Reading a nanobody interface, swap by swap

The target is an archaeal HK97 gp10 family phage protein, possibly a single domain of it: MYNWEDRVFRYGRGKIMISAETFRDAYRIIKESARNGNYIYYSEVMDKLKRLGHRKINRGTIGGIVGEVSIMVANSTNPSVYPSAIVVKKNSIEPGKGFWGLDRGTNPPSMVPPDKRREALSEYQETVFSRVDEW

The starting binder is a nanobody of 121 residues: QVQLVESGGGLVQAGGSLRLSCAASGFSISNYSMHWYRQAPGKEREWVAAISRDGSTTHYADSVKGRFTISRDNAKNTVYLQMNSLKPEDTAVYYCNVGGWSGGGNYFDYWGQGTQVTVSA

Numbering runs sequentially along each chain, not by an antibody scheme. The site combines target strand residues Arg7 to Arg10 and Lys15, glycine-rich helical patches around Gly63 and Gly98, and the stretch from Asp103 to Pro114. The binder's CDR1 hydrogen-bonds to target Asp103, Arg104 and Ser110, CDR2 surrounds target Met111, and framework Trp47 rests on target Pro113 and Pro114. CDR3 covers the glycine-rich patches and reaches the strand.

All structures and outcomes here are computed, and none has been checked by experiment. Every swap is in the binder, and each mutant is compared with the baseline, the best design so far.

1. What happens with Ile51Val/Gly104Thr? Ile51 in CDR2 grazes target Met111, while Gly104 in CDR3 skims target Arg7, Val8, Phe9 and Glu68. Predicted affinity is about the same, and the baseline stays. Val51 still grazes Met111, and Thr104 only brushes Val8. Binder Ser33 adds a hydrogen bond to target Asp103, but neither new side chain finds a firm partner.

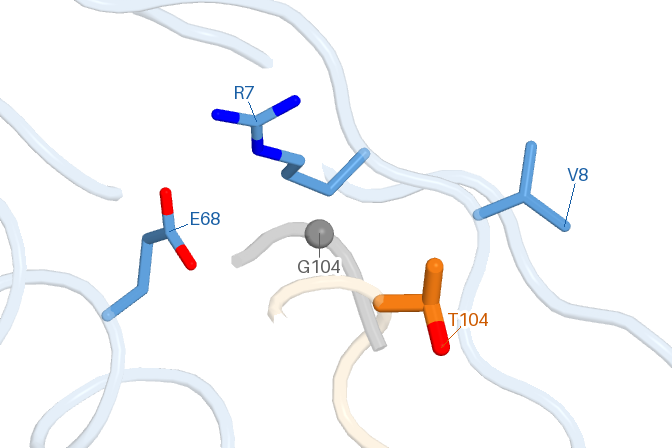
Gly104Thr near target Arg7, Val8 and Glu68, with the old side chain gray, the new one orange and target residues blue. In every panel, a dashed line is a polar contact in that particular model; the text follows the consensus of the predictions, so the two can differ.

2. Does Asp109Tyr matter, given that this CDR3 aspartate has no steady contact with the target? The mutant ranks lower and is dropped. Tyrosine makes no lasting contact either, so the interface offers no explanation. An effect on the shape of CDR3 is one possibility.

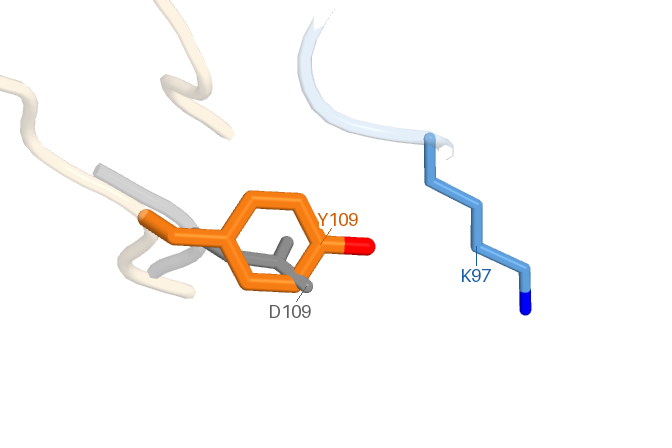
Asp109Tyr beside target Lys97.

3. How does Ser33Asn/Gly104Ser fare? Ser33 in CDR1 hydrogen-bonds to target Ser110 and, through its backbone, to target Asp103; Gly104 skims the target strand. The modelled interface deteriorates, so neither swap is kept. Asn33 holds Ser110 and packs against target Met111, but the Asp103 bond goes, as does binder Thr57's contact with Met111. Ser104 remains peripheral. The larger amide may fit poorly at 33, though the pair cannot be separated.

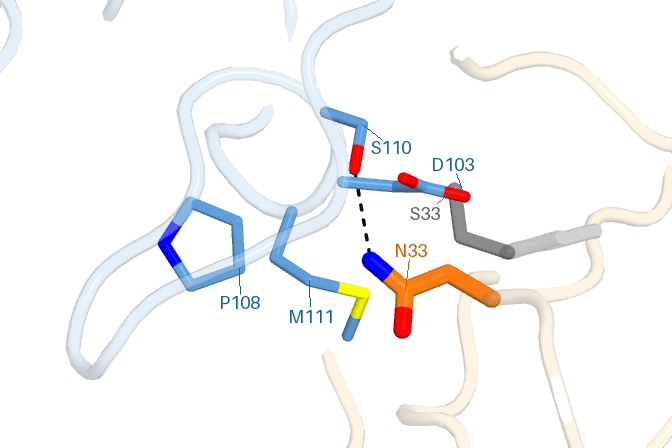
Ser33Asn among target Asp103, Pro108, Ser110 and Met111.

4. What comes of Gly103Ser, at a CDR3 position that only brushes target Glu68? The ranking hardly moves, and we keep the starting design. Serine lightly touches target Arg104 instead. A small side chain seems to be tolerated here without adding anything.

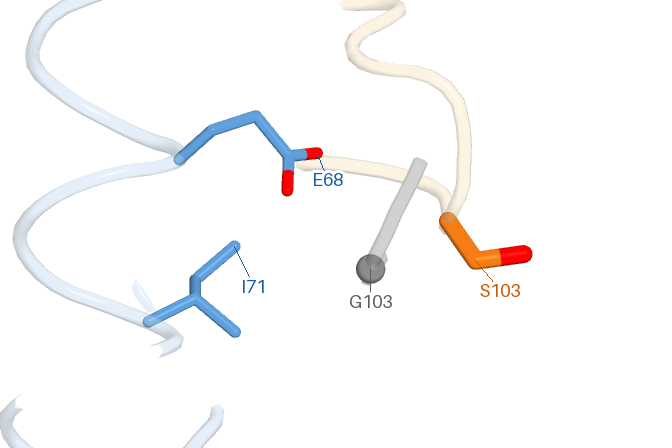
Gly103Ser with target Glu68 and Ile71.

5. What if CDR3 takes on negative charge through Ser102Asp/Gly104Glu? Ser102 has no steady target contact, and Gly104 merely skims the strand. Predicted affinity is higher, and this becomes the baseline. Glu104 packs against target Arg10, forms a salt bridge with it and pairs with it backbone to backbone. Binder Asn106 gives up its packing on Arg10, while binder Ser33 gains a hydrogen bond to target Asp103. Asp102 finds no partner, so the glutamate's charge pairing is the likelier cause, although the swaps arrive together.

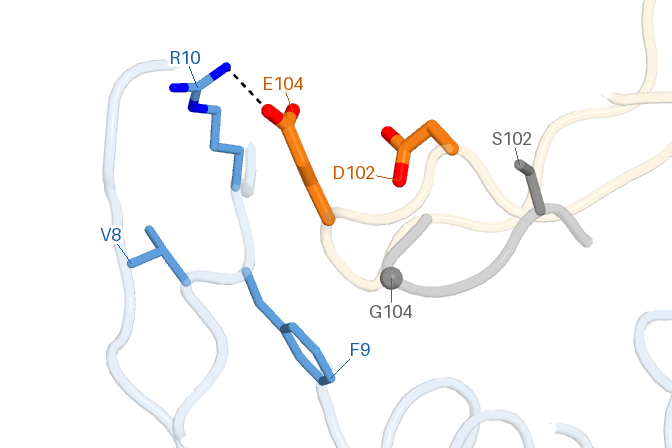
Gly104Glu and Ser102Asp near target Val8, Phe9 and Arg10, with the old binder laid onto the new pose.

6. Where does Arg53Asn/Glu104Gly take us? Arg53 in CDR2 hydrogen-bonds to the backbone of target Asp103 and packs against it and the like-charged target Arg104. Glu104 holds target Arg10. This mutant ranks lower and is set aside. Asn53 and Gly104 make only glancing contacts. Removing the charge repulsion apparently fails to repay the lost bonds, and either swap could contribute.

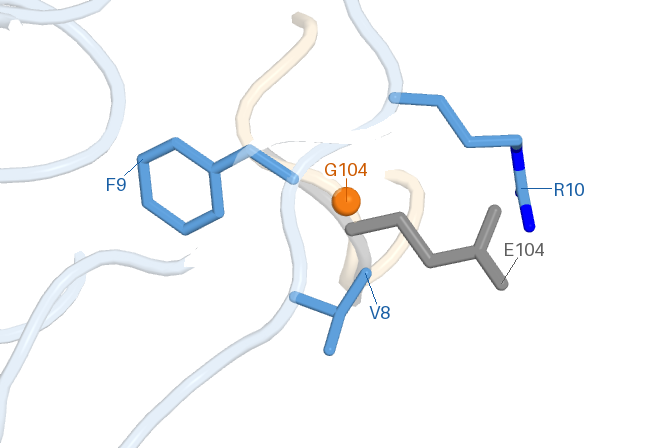
Glu104Gly against target Val8, Phe9 and Arg10.

7. And Thr58Ile, at a CDR2 position that just grazes target Met111? The modelled interface improves, and Ile58 joins the baseline. Isoleucine touches Met111 just as lightly, so the contacts do not explain the gain. It may steady the binder's own strand, whose neighbouring Thr57 and His59 both lie against that methionine.

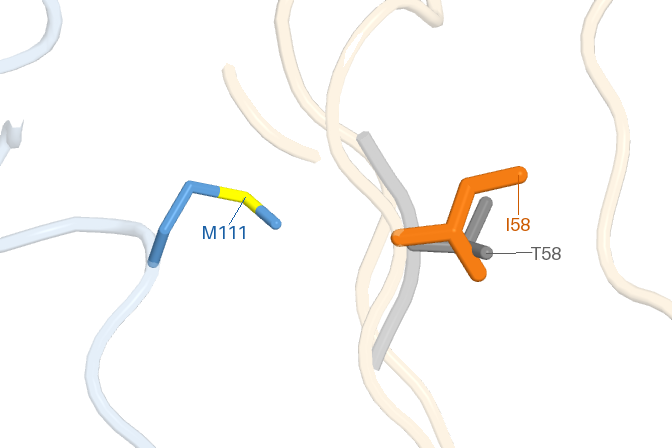
Thr58Ile next to target Met111.

8. What do we expect from Gly103Tyr/Tyr107Arg in CDR3? In this baseline, the Gly103 backbone hydrogen-bonds to target Arg7, and Tyr107 lies on target Lys97 and Gly98. Predicted affinity is far lower, and both swaps are discarded. Tyr103 lacks the Arg7 bond, and Arg107 scarcely reaches the old ring's partners. Contacts rearrange elsewhere too: binder Arg53 loses its bond to target Asp103, and binder Asp62 approaches the like-charged target Asp115. Bulk at 103 and a positive charge near Lys97 are both plausible causes.

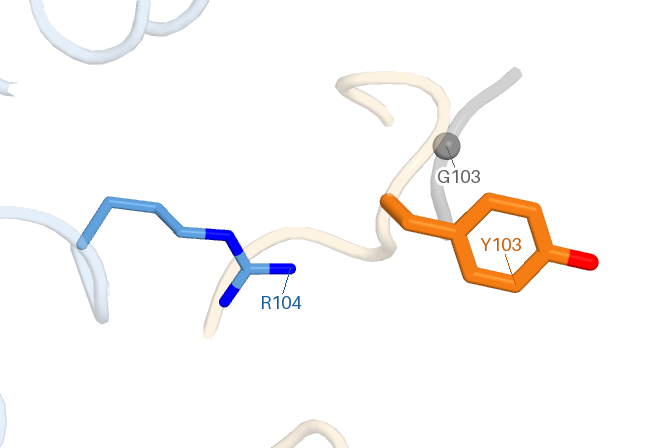
Gly103Tyr near target Arg104, with the old binder laid onto the new pose.

9. How about Ser33Lys/Gly105Met? Ser33 now hydrogen-bonds to target Asp103 and Ser110 and packs against Ser110 and Met111. Gly105 in CDR3 lightly touches target Phe9, Gly60 and Gly64. The mutant ranks far lower, leaving the baseline in place. No reliable binding pose emerges, so we have no new contacts to read. Both swaps put long side chains where small ones sit, and crowding is a reasonable guess.

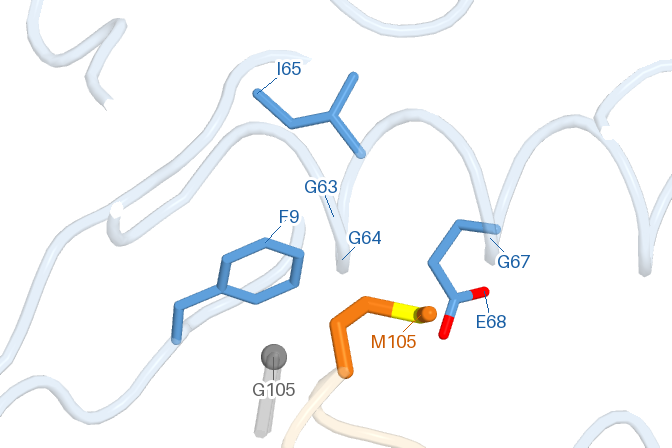
Gly105Met among target Phe9, Gly63, Gly64, Ile65, Gly67 and Glu68, with the mutant laid onto the earlier design's pose.

10. What does the chemically conservative pair Ser33Thr/Ile58Leu do? Ser33 is bonded to target Asp103 and Ser110, and Ile58 grazes target Met111. The modelled interface deteriorates, and the pair is dropped. Thr33 keeps most of serine's contacts but holds Asp103 only through its own backbone, while Leu58 still grazes Met111. The extra methyl may misalign the hydroxyl at 33, or leucine may suit the strand less than the beta-branched isoleucine.

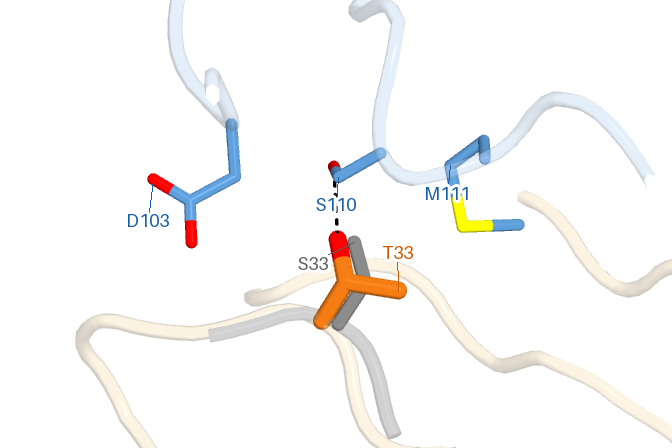
Ser33Thr with target Asp103, Ser110 and Met111.

11. How does CDR3 respond to Gly99Pro/Asn106Gln? Gly99 brushes target Gly101 and Asp103, and Asn106 hydrogen-bonds to the backbone of target Arg10. The mutant ranks higher, and both swaps carry forward. Gln106 keeps that bond and also packs against Arg10, while Pro99 touches the target only lightly. Elsewhere, binder Asp102 forms a salt bridge with Arg10, binder Glu104 adds one with target Lys15, and binder Trp101 settles on target Gly101. Proline may stiffen the loop while glutamine extends its reach, but we cannot divide the credit.

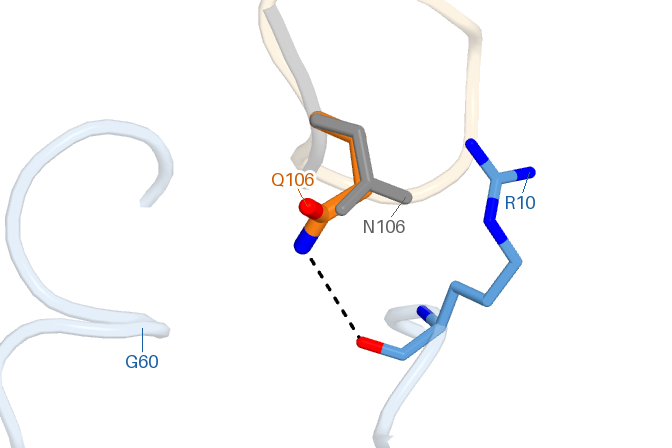
Asn106Gln beside target Arg10 and Gly60.

12. What follows from Ser52Asn/Arg53Leu in CDR2? Ser52 packs against target Met111, and Arg53 bonds to the target Asp103 backbone while lying against target Arg104. Predicted affinity is essentially unchanged, so the baseline stands. Asn52 still meets Met111, and Leu53 keeps the Arg104 packing without the repulsion. The Asp103 bond is lost, as is binder Gly103's bond to target Arg7, so gains and losses may cancel. Arginine looks replaceable here, which points toward Glu104 as the larger loss in mutant 6.

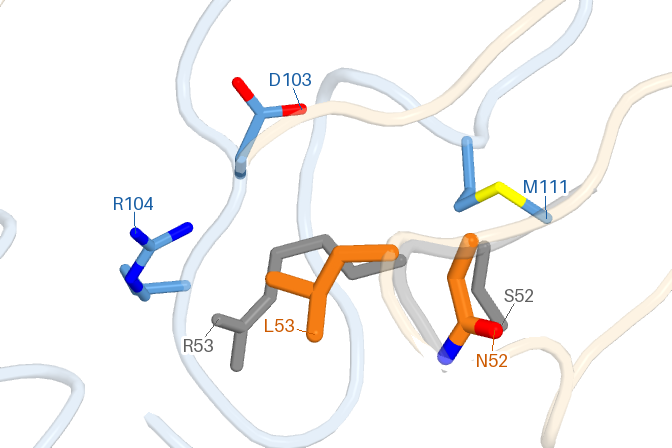
Arg53Leu and Ser52Asn with target Asp103, Arg104 and Met111.

13. What is the effect of Ser52Val/Gln106His? Ser52 sits against target Met111, and Gln106 both packs on target Arg10 and bonds to its backbone. The modelled interface deteriorates sharply, and neither swap survives. Both new residues keep the packing, but His106 lacks the hydrogen bond, and binder Tyr32 and Ser33 lose their hold on target Asp103. The ring may not reach where the amide does, or branched valine may disturb neighbouring CDR1.

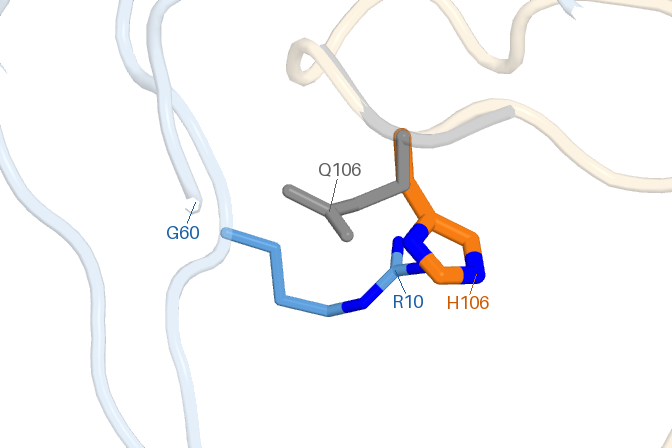
Gln106His beside target Arg10 and Gly60.

14. How does Ile51Met/Tyr107Leu compare? Ile51 grazes target Met111, and the Tyr107 ring covers target Lys97 and Gly98. It ranks far lower and is discarded. Met51 stays marginal, Leu107 merely brushes target Tyr11, and the whole pose shifts. Binder Trp101 finds new contacts, but binder Tyr32 and Ser33 lose packing. Together with mutant 8, this suggests that a flat ring suits the surface at Gly98, though neither mutant changes Tyr107 alone.

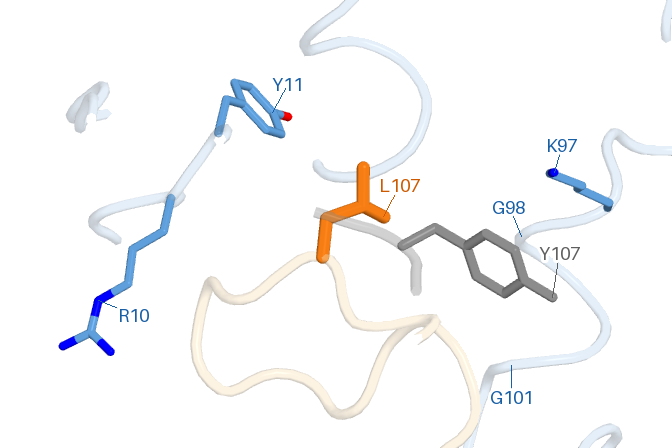
Tyr107Leu with target Arg10, Tyr11, Lys97, Gly98 and Gly101.

15. What would Ser33Asp/Gly105Arg bring? Ser33 bonds to target Asp103 and Ser110, and Gly105 skims target Phe9 and Gly64. Predicted affinity is much lower, and the baseline holds. Asp33 keeps target Ser110 and Met111 but loses Asp103, while Arg105 comes close to target Arg10. Binder Trp101 trades its contact with target Gly63 and its bond to target Gly98 for other packing. Each swap brings a charge toward its like, and added size may also hurt, as suspected in mutant 9.

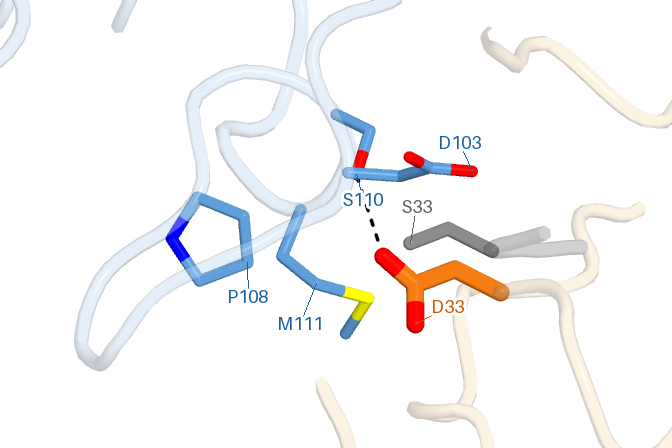
Ser33Asp among target Asp103, Pro108, Ser110 and Met111.

The best design is mutant 11, carrying Thr58Ile/Gly99Pro/Ser102Asp/Gly104Glu/Asn106Gln. It ranks far higher than the start, and its interface is predicted with confidence: QVQLVESGGGLVQAGGSLRLSCAASGFSISNYSMHWYRQAPGKEREWVAAISRDGSTIHYADSVKGRFTISRDNAKNTVYLQMNSLKPEDTAVYYCNVPGWDGEGQYFDYWGQGTQVTVSA

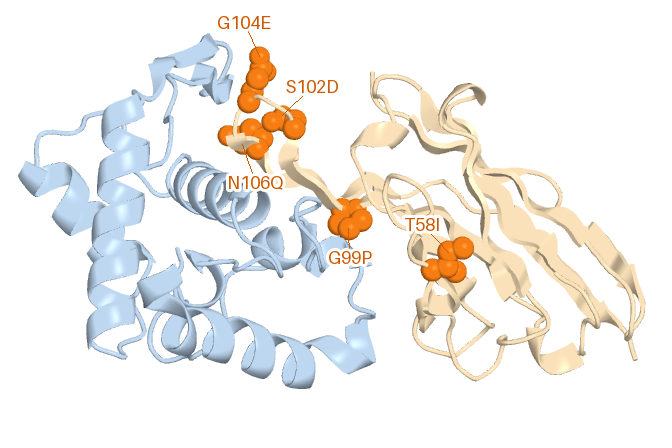
The final complex, with the target pale blue, the binder pale orange and side chains that differ from the start as orange spheres.

So what does this target want? At its basic strand, the predictions favor acidic partners: binder Glu104 for target Arg10 and Lys15, and binder Asp102 for Arg10, with the Gln106 amide bonding to the Arg10 backbone. Over the glycine-rich helices they favor flat aromatics, binder Trp101 and Tyr107, although Trp101 is never varied. Between target Asp103 and Ser110 they favor the small hydroxyl of binder Ser33. CDR2 packs around target Met111, and framework Tyr37 and Trp47 cover target Pro114. Binder Ile58 and Pro99 may help by shaping the nanobody itself.

The predictions argue against enlarging binder positions 33 or 105, placing a bulky residue at 103, removing the ring at 107, putting tyrosine at 109, or introducing like charges beside target Arg10 and Asp103. Most of these warnings rest on paired swaps, so the blame on any single residue remains an inference.